The problem this site poses is how to grip a surface that is greasy in one place and charged in the next. The target is a thioredoxin-like fold domain-containing protein from unclassified Chloroflexota, and the site lies mostly on helices, with one loop glycine. Oily side chains sit among several basic ones, an acid and an amide, so a binder must bury grease without stranding charge. The binder is a nanobody, whose three CDR loops usually do most of the gripping. Everything here, structures and outcomes alike, is computed; nothing has been measured in an assay.

Target: MLDIKVLGTGCAGCLKMEQTVLEALEALGVRDAKVELVTEERMIEYGLLGDRAPGLLINGKLAWAGSVPTKRQVMDWLKQALVATVA

Starting binder: QVQLQESGGGLVQAGGSLRLSCAVSGSVSGIIYLDWYRQAPGKQRELVASLSDEGNTNYADSVKGRFTITRDNAKNTVYLQMNSLKPEDTAVYYCHAVRAENEDGFKAALYWGQGTQVTVSS

Modelled complex:
């Protein structure tokens, strides 16, 4: 199961990041992902100041921050995460 | 529509090698990922290897360094070379395709092969 955190909740890019993640999961047929929204003040827990929103954390690893990636970039990162589960 | 047909499975002793093939036919333009999944008895189907239309590959940690996914565009065939096989690699292996249906990339069709059995004995 993928563990996805969208970092940032209060910006237009933050909403687009969330939407892009959800659409990428649908396009890949992923049904059992956990998606959590993290407020800007909590982003320091992941090593980022809130002005770096939007951010994307996948299975505890920072994939992107500071802008909204393309839909295809998110799909590629999700594919990478899907193969990186447990030995 | 896309059709996927796997072949090359069988029984092999631990430490051995197999090469799986997946013949891809139909509307093959627009395929953005070609993948191998596997499903062991009593377990969920898991992604083993993925190849993008841009040539990027990703491998499950459990097979990294032992398995290689490749594509022969002239034959429309995807291969999974499996080396140093272990009993835990025993599973039905499925070929899988993701095809983009629209140019914006948010509608995709998913296609599955029927699967090929790989059995690794100790």
């Amino acid at each position: 199961m993928l563990d996805i955190k969208v970092l940032g909740t209060g910006c237009a890019g933050c909403l687009k990041m969330e939407q892009t993640v959800l659409e990428a999961l649908e396009a890949l047929g992923v049904r059992d992902a956990k998606v959590e929204l993290v407020t800007e003040e909590r982003m320091i827990e992941y090593g980022l100041l809130g002005d770096r929103a939007p951010g994307l954390l996948i299975n505890g690893k920072l994939a992107w921050a500071g802008s909204v990636p393309t839909k295809r970039q998110v799909m590629d990162w999700l594919k990478q995460a899907l193969v990186a589960t447990v030995a | 529509q896309v059709q996927l047909q796997e072949s090359g499975g069988g029984l092999v002793q631990a430490g051995g090698s197999l090469r799986l093939s997946c013949a891809v036919s139909g509307s093959v333009s627009g395929i953005i990922y070609l993948d191998w999944y596997r499903q062991a008895p009593g377990k969920q189907r898991e992604l083993v290897a993925s190849l993008s239309d841009e040539g990027n590959t990703n491998y499950a940690d459990s097979v990294k360094g032992r398995f290689t996914i490749t594509r022969d565009n002239a034959k429309n065939t995807v291969y999974l070379q499996m080396n140093s096989l272990k009993p835990e690699d025993t599973a039905v292996y499925y070929c899988h395709a993701v095809r983009a249906e629209n140019e914006d990339g948010f509608k995709a069709a998913l296609y599955w092969g029927q699967g090929t059995q790989v059995t690794v004995s100790s």

Numbering runs sequentially along each chain, not by an antibody scheme. On the target, the site comprises Ala27, Leu28, Gly29, Lys71, Arg72, Met75, Asp76, Lys79, Gln80, Leu82 and Val83. The starting binder has no reliable modelled placement. Each variant below is compared with the parent, meaning the best design so far.

Q: Should G105D be avoided? Gly105 sits in the binder's CDR3, and with no reliable starting placement, its contacts are unknown.

A: No, it is predicted to boost binding, and the variant becomes the parent. The backbone of Asp105 now hydrogen-bonds to target Lys71. An acid probably suits this basic neighborhood, near Lys71 and Arg72.

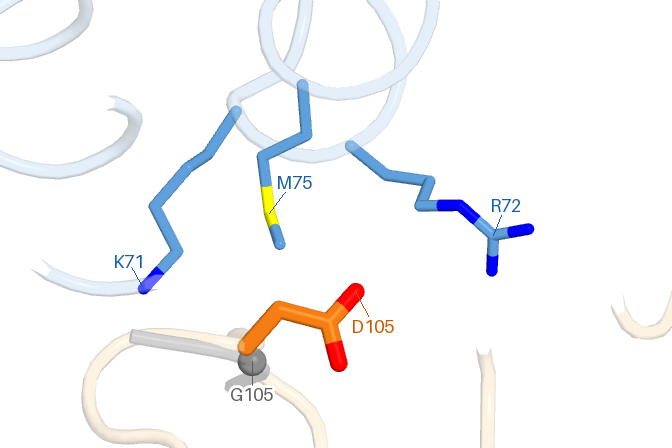
G105D in close-up, with the old side chain gray, the new one orange and target residues Lys71, Arg72 and Met75 blue. The close-ups each come from a single predicted structure, whose polar contacts are dashed; some don't hold up in repeat predictions, and the text doesn't count them.

Q: Determine whether predicted binding rises after A108F. In the parent, CDR3 residue Ala108 rests against target Ala27.

A: No, it falls sharply in the prediction, and the parent stays. The model no longer finds a placement it can trust, so there are no new contacts to read. The much larger ring may not fit this version of the loop.

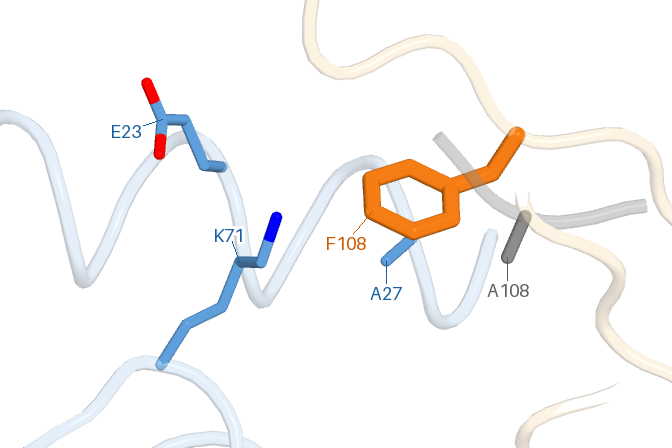
A108F, with target residues Glu23, Ala27 and Lys71.

Q: Does the pair Y59T and A108M weaken the interaction between the binder and the target? Tyr59, in CDR2, only grazes target Val83, while Ala108 lies against Ala27.

A: Yes, the predicted interaction is far weaker, and the parent is kept. No dependable placement survives. Extra bulk at 108 is again a possible cause, but the two mutations came together and the blame can't be divided.

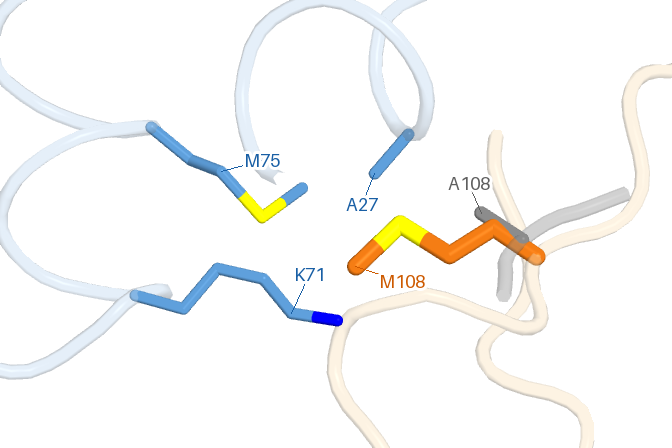
A108M laid onto the earlier design's pose, with target residues Ala27, Lys71 and Met75.

Q: Which better describes the D35A variant: a stronger binder than the parent, or a weaker one? Asp35, in CDR1, forms a salt bridge with target Lys79.

A: A much weaker one, by prediction, so the parent stands. Alanine has no charge to offer Lys79, and the modelled complex loses its definition. Losing that ion pair is the likely reason.

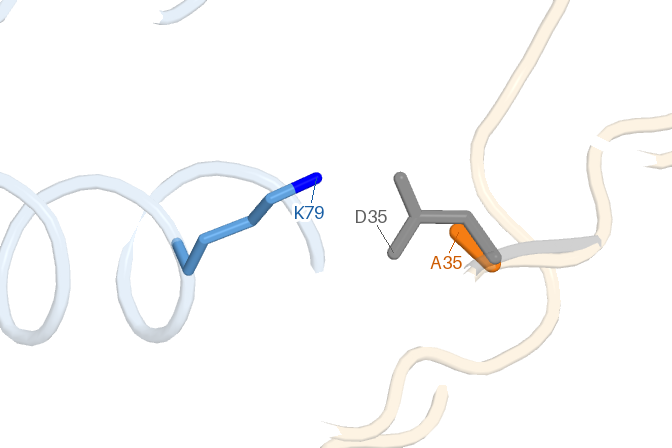
D35A laid onto the earlier design's pose, with target residue Lys79.

Q: Does combining Y33I with D35L reduce binding to the target? Both residues are in CDR1. Tyr33 packs against target Leu28, Met75 and Lys79 and hydrogen-bonds to both the side chain and backbone of Asp76; Asp35 pairs with Lys79.

A: Yes, the model predicts a large reduction, and the parent is unchanged. No trustworthy placement remains. Both replacements are greasy and can't supply the lost polar contacts, though the pair doesn't show which loss matters more.

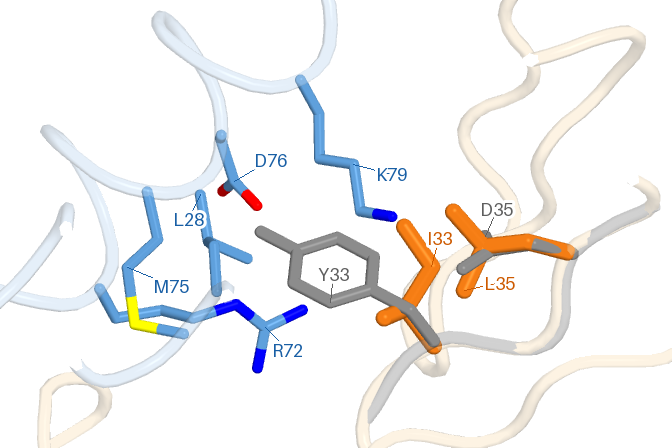
Y33I and D35L laid onto the earlier design's pose, with target residues Leu28, Arg72, Met75, Asp76 and Lys79.

Q: Should S50W and V98I be avoided? Ser50, in CDR2, has only slight contact with target Lys79, and Val98, in CDR3, has only slight contact with Ala27.

A: No, together they are predicted to improve binding, and both are carried forward. Trp50 packs on Lys79, Gln80 and Val83 and hydrogen-bonds to the backbone of Lys79, while Ile98 packs on Leu28. Binder Asn56 gains a hydrogen bond to Asp76, and Asn58 loses its packing on Gln80. More buried greasy surface probably helps, but the shares of the two mutations are unknown.

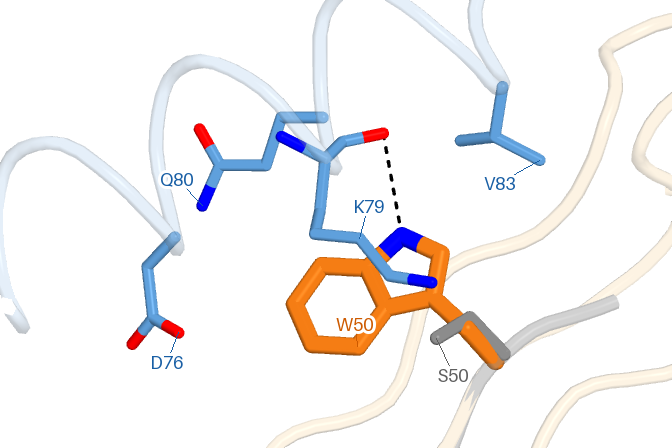
S50W, with target residues Asp76, Lys79, Gln80 and Val83.

Q: Determine whether predicted binding rises after A108F and L110M. In CDR3, Ala108 packs on target Ala27 and Leu110 on Leu28.

A: No, it falls, and the parent stays. Phe108 still packs on Ala27, but Met110 sits against Gly29 instead of Leu28. Elsewhere, binder Leu47 loses Leu82 and Asn56 loses its hydrogen bond to Asp76. These losses may explain the drop, though not which mutation causes it.

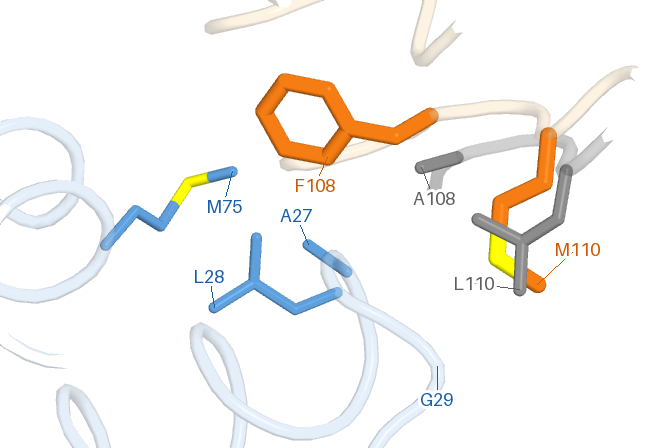
L110M and A108F, with target residues Ala27, Leu28, Gly29 and Met75.

Q: Does pairing E54Y with Y59W weaken the interaction between the binder and the target? Both positions are in CDR2. Glu54 sits near target Asp76, a like charge, and Tyr59 just touches Val83.

A: Yes, the interaction is predicted to weaken, and the parent is kept. Tyr54 packs on Arg72, and Trp59 touches Val83 no more than tyrosine did. The contacts don't explain the result, since a like-charge clash is gone and a packing contact is added.

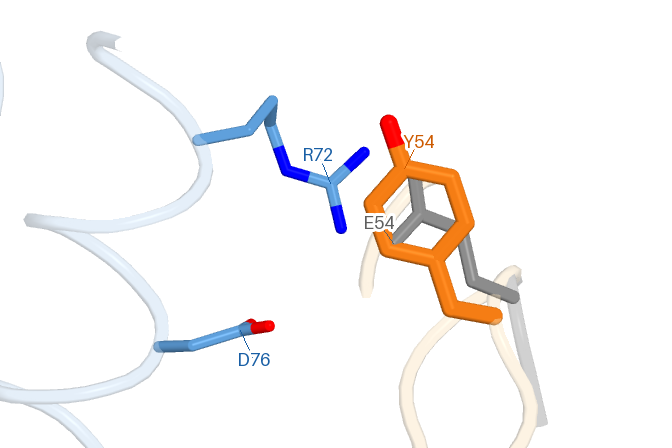
E54Y, with target residues Arg72 and Asp76.

Q: Which better describes the variant with E54R and N58S: a stronger binder than the parent, or a weaker one? Glu54 still faces the like charge of target Asp76, and Asn58, also in CDR2, packs on Val83.

A: A stronger one, by prediction, and both mutations join the parent. Arg54 packs on Arg72 but is now close to that residue's like charge, and Ser58 only skims Gln80 and Val83. The contacts give a mixed picture, so the reason stays open, as does each mutation's share.

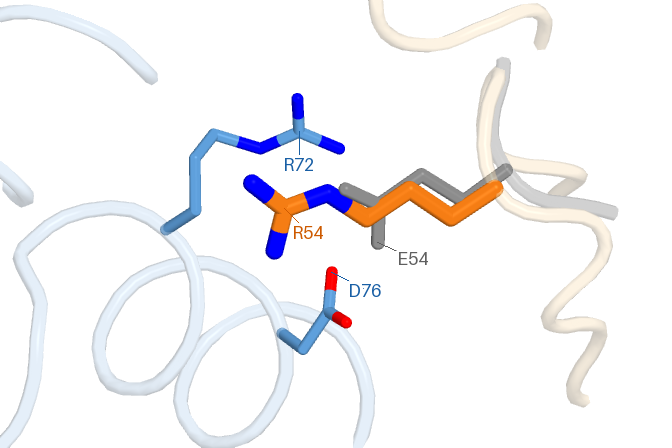
E54R, with target residues Arg72 and Asp76.

Q: Does the pair N102D and A108F reduce binding to the target? Both are in CDR3. Asn102 has no steady target contact, and Ala108 packs on Ala27.

A: No, predicted binding increases, and both mutations are carried forward. Phe108 packs on Ala27, Lys71 and Met75, while Asp102 still has no steady contact. Asp105 regains its backbone hydrogen bond to Lys71 and packs on Arg72, as Phe106 leaves Lys71. The broad, greasy ring probably helps in this setting, but the pair doesn't isolate it.

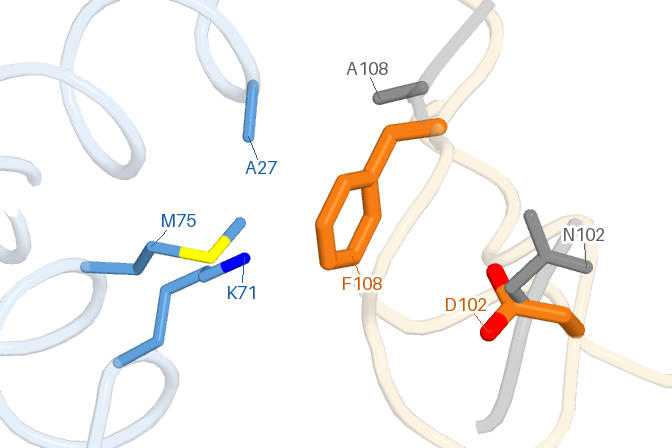
A108F and N102D, with target residues Ala27, Lys71 and Met75.

Q: Should W50T and D105W be avoided? In the parent, Trp50 packs on target Lys79, Gln80 and Val83 and hydrogen-bonds to the backbone of Lys79. Asp105 packs on Arg72, and its backbone hydrogen-bonds to Lys71.

A: Yes, predicted binding drops steeply, and the parent stays. The modelled placement is no longer reliable. The variant gives up a large aromatic at one position and an acid at the other, and either loss could be responsible.

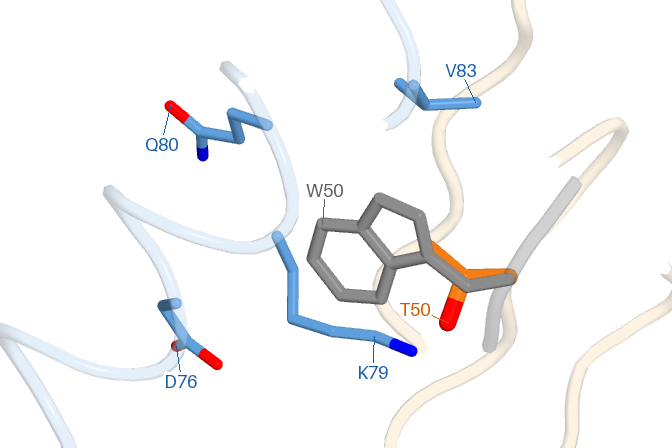
W50T laid onto the earlier design's pose, with target residues Asp76, Lys79, Gln80 and Val83.

Q: Determine whether predicted binding rises after Y33S and F108W. Tyr33 packs on target Leu28, Met75 and Lys79 and hydrogen-bonds to Asp76, side chain and backbone; Phe108 packs on Ala27, Lys71 and Met75.

A: No, it falls a long way, and the parent is unchanged. The model offers no placement worth reading. Serine is too small to replace tyrosine's packing, which may be the cause, but the change at 108 can't be ruled out.

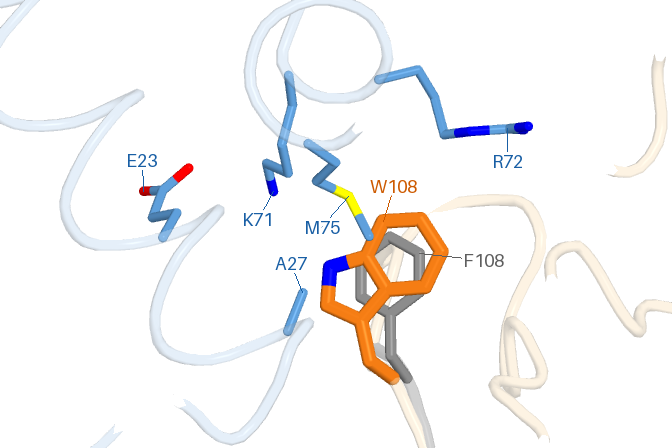
F108W laid onto the earlier design's pose, with target residues Glu23, Ala27, Lys71, Arg72 and Met75.

Q: Does I32V together with Y33F weaken the interaction between the binder and the target? Ile32, in CDR1, packs on target Arg72; its neighbor Tyr33 makes the contacts just described.

A: Yes, the predicted interaction weakens greatly, and the parent stands. The complex has no dependable modelled form. Phenylalanine keeps the ring but lacks the hydroxyl, so lost hydrogen bonding to Asp76 is a plausible reason, with I32V a possible contributor.

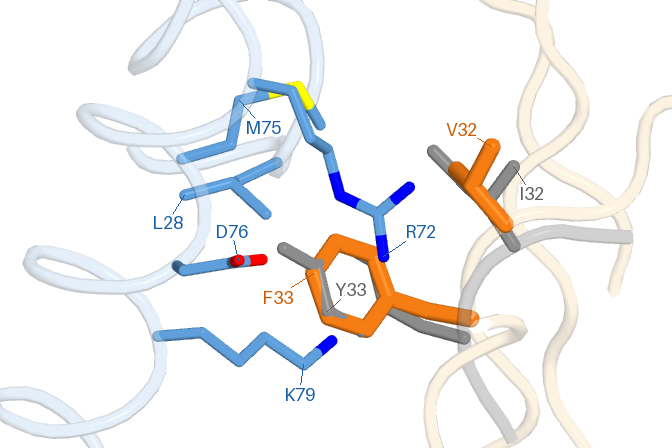
Y33F and I32V, with target residues Leu28, Arg72, Met75, Asp76 and Lys79.

Q: Which better describes the D105S variant: a stronger binder than the parent, or a weaker one? Asp105 packs on target Arg72, and its backbone hydrogen-bonds to Lys71.

A: A weaker one, by prediction, so the parent is kept. Ser105 holds no steady target contact. Phe106 picks up Glu23 and Lys71, but Leu110 comes away from Leu28. Losing a negative charge beside basic residues is the likely reason.

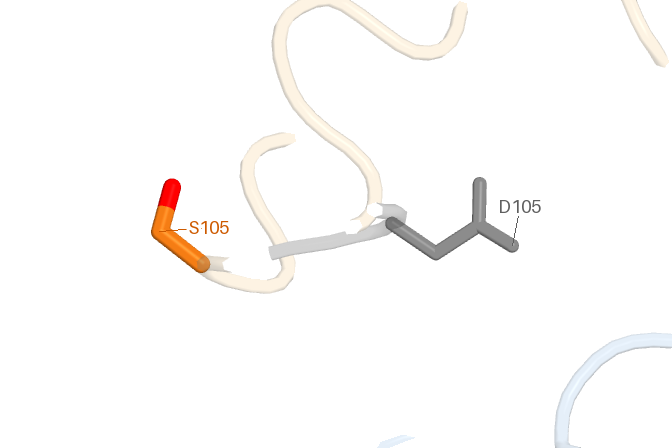
D105S, with the old binder laid onto the new pose and no target residue close enough to be drawn.

Q: Does I98R reduce binding to the target? Ile98, in CDR3, packs on target Leu28.

A: Yes, the model predicts a large reduction, and the parent stays. No credible placement is left. A long, charged side chain is probably a poor match for a greasy neighbor such as Leu28.

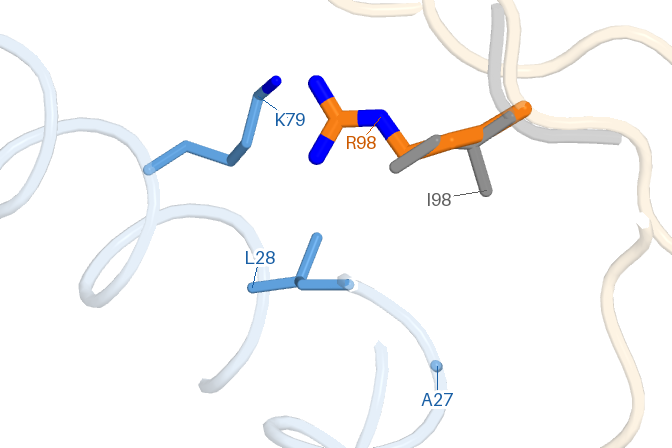
I98R laid onto the earlier design's pose, with target residues Ala27, Leu28 and Lys79.

Q: Should L110G be avoided? Leu110, in CDR3, packs on target Leu28.

A: Yes, predicted binding drops heavily, and the parent is retained. Gly110 scarcely meets Ala27, and the whole binder shifts. Arg45 and His96 gain hydrogen bonds to the backbones of Gly29 and Ala27, and Ile98 packs on Met75. In exchange, Tyr33 loses Leu28 and the backbone of Asp76, and Trp50 loses its hydrogen bond to Lys79. Glycine has no side chain to fill the greasy contact, which probably unsettles the rest.

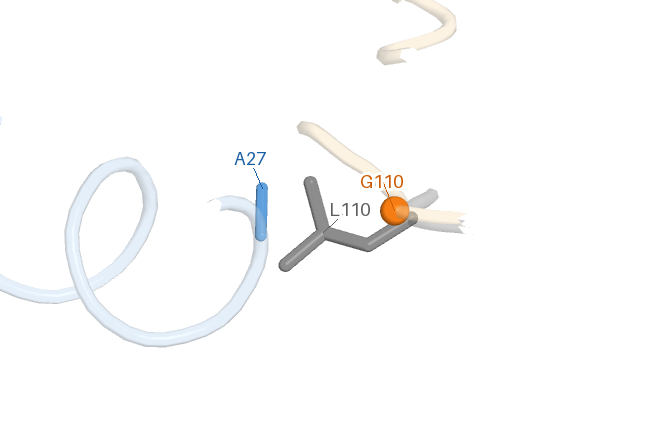
L110G, with the old binder laid onto the new pose and target residue Ala27.

Q: Determine whether predicted binding rises after S58G and I98M. Ser58, in CDR2, lightly touches target Val83, and Ile98 packs on Leu28.

A: No, it falls markedly, and the parent stays. Met98 actually reaches more of the target, packing on Ala27, Leu28 and Met75, and Gly58 brushes Gln80 and Val83. But Leu47 loses Leu82, Trp50 its hydrogen bond to Lys79, and Phe108 its packing on Lys71. Those losses may outweigh the gains; which mutation causes them is unclear.

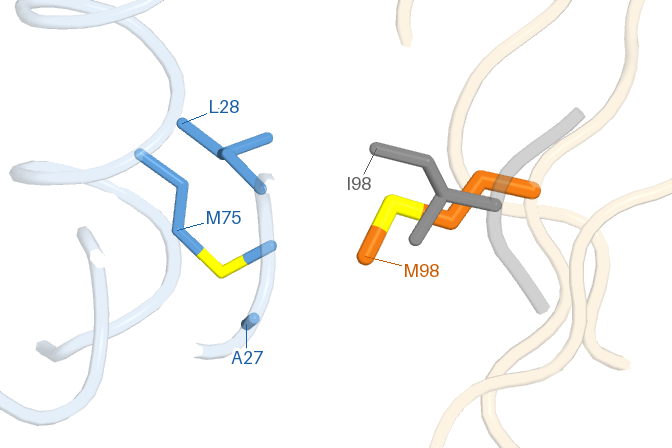
I98M, with target residues Ala27, Leu28 and Met75.

Q: Does S58Y weaken the interaction between the binder and the target? Ser58 makes only light contact with target Val83.

A: Yes, it is predicted to weaken it severely, and the parent is unchanged. Locally, Tyr58 looks good: it packs on Gln80 and hydrogen-bonds to it, and Arg54 forms a salt bridge with Asp76. Yet Asn56 loses its hydrogen bond to Asp76, and Asp105 loses both Lys71 and Arg72. The bulky ring may displace neighboring contacts.

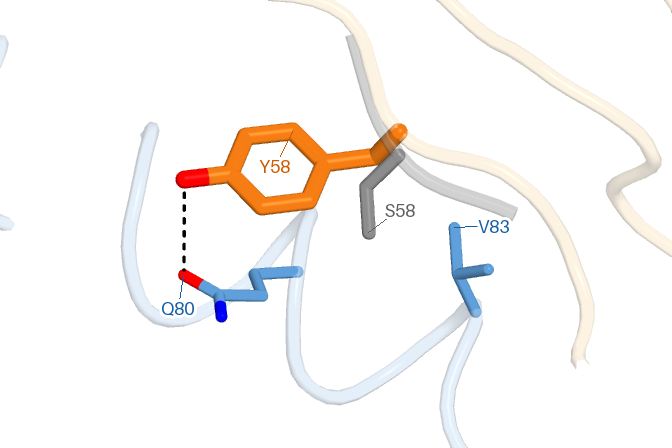
S58Y, with target residues Gln80 and Val83.

The best design overall is therefore the parent formed by N102D and A108F, which also carries G105D, S50W, V98I, E54R and N58S. It is predicted to bind far better than the starting binder, with a confident modelled interface.

Final binder: QVQLQESGGGLVQAGGSLRLSCAVSGSVSGIIYLDWYRQAPGKQRELVAWLSDRGNTSYADSVKGRFTITRDNAKNTVYLQMNSLKPEDTAVYYCHAIRAEDEDDFKFALYWGQGTQVTVSS

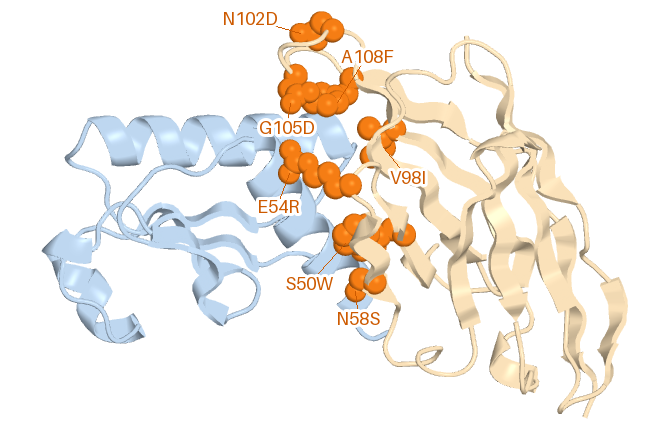
The whole final complex, with the target pale blue, the binder pale orange and the side chains that differ from the start shown as orange spheres.

What does this target want from a binder? The predictions favor greasy side chains over Ala27, Leu28 and Met75, with charge and hydrogen bonding around them. Position 110 wants leucine: glycine alone is costly, and methionine did poorly in a pair. Position 98 favors isoleucine and rejects arginine; methionine remains unsettled. Position 108 depends on context, because phenylalanine fails in an early parent but belongs to the best design.

Acids belong opposite the basic residues. Asp35, facing Lys79, can't become alanine without a large predicted loss, and Asp105, near Lys71 and Arg72, is supported by single mutations both to and from it. Tyr33 appears to need both its ring and its hydroxyl, though every test there included a second mutation. Trp50 also looks valuable, with the same caution.

Position 58 is best kept small but not necessarily bare: tyrosine alone is harmful, while glycine was tested only in a pair. At 54, arginine is in the best design, but its benefit was never isolated. Above all, avoid judging a mutation by its own new contacts, since several variants gain some locally and still lose predicted binding overall.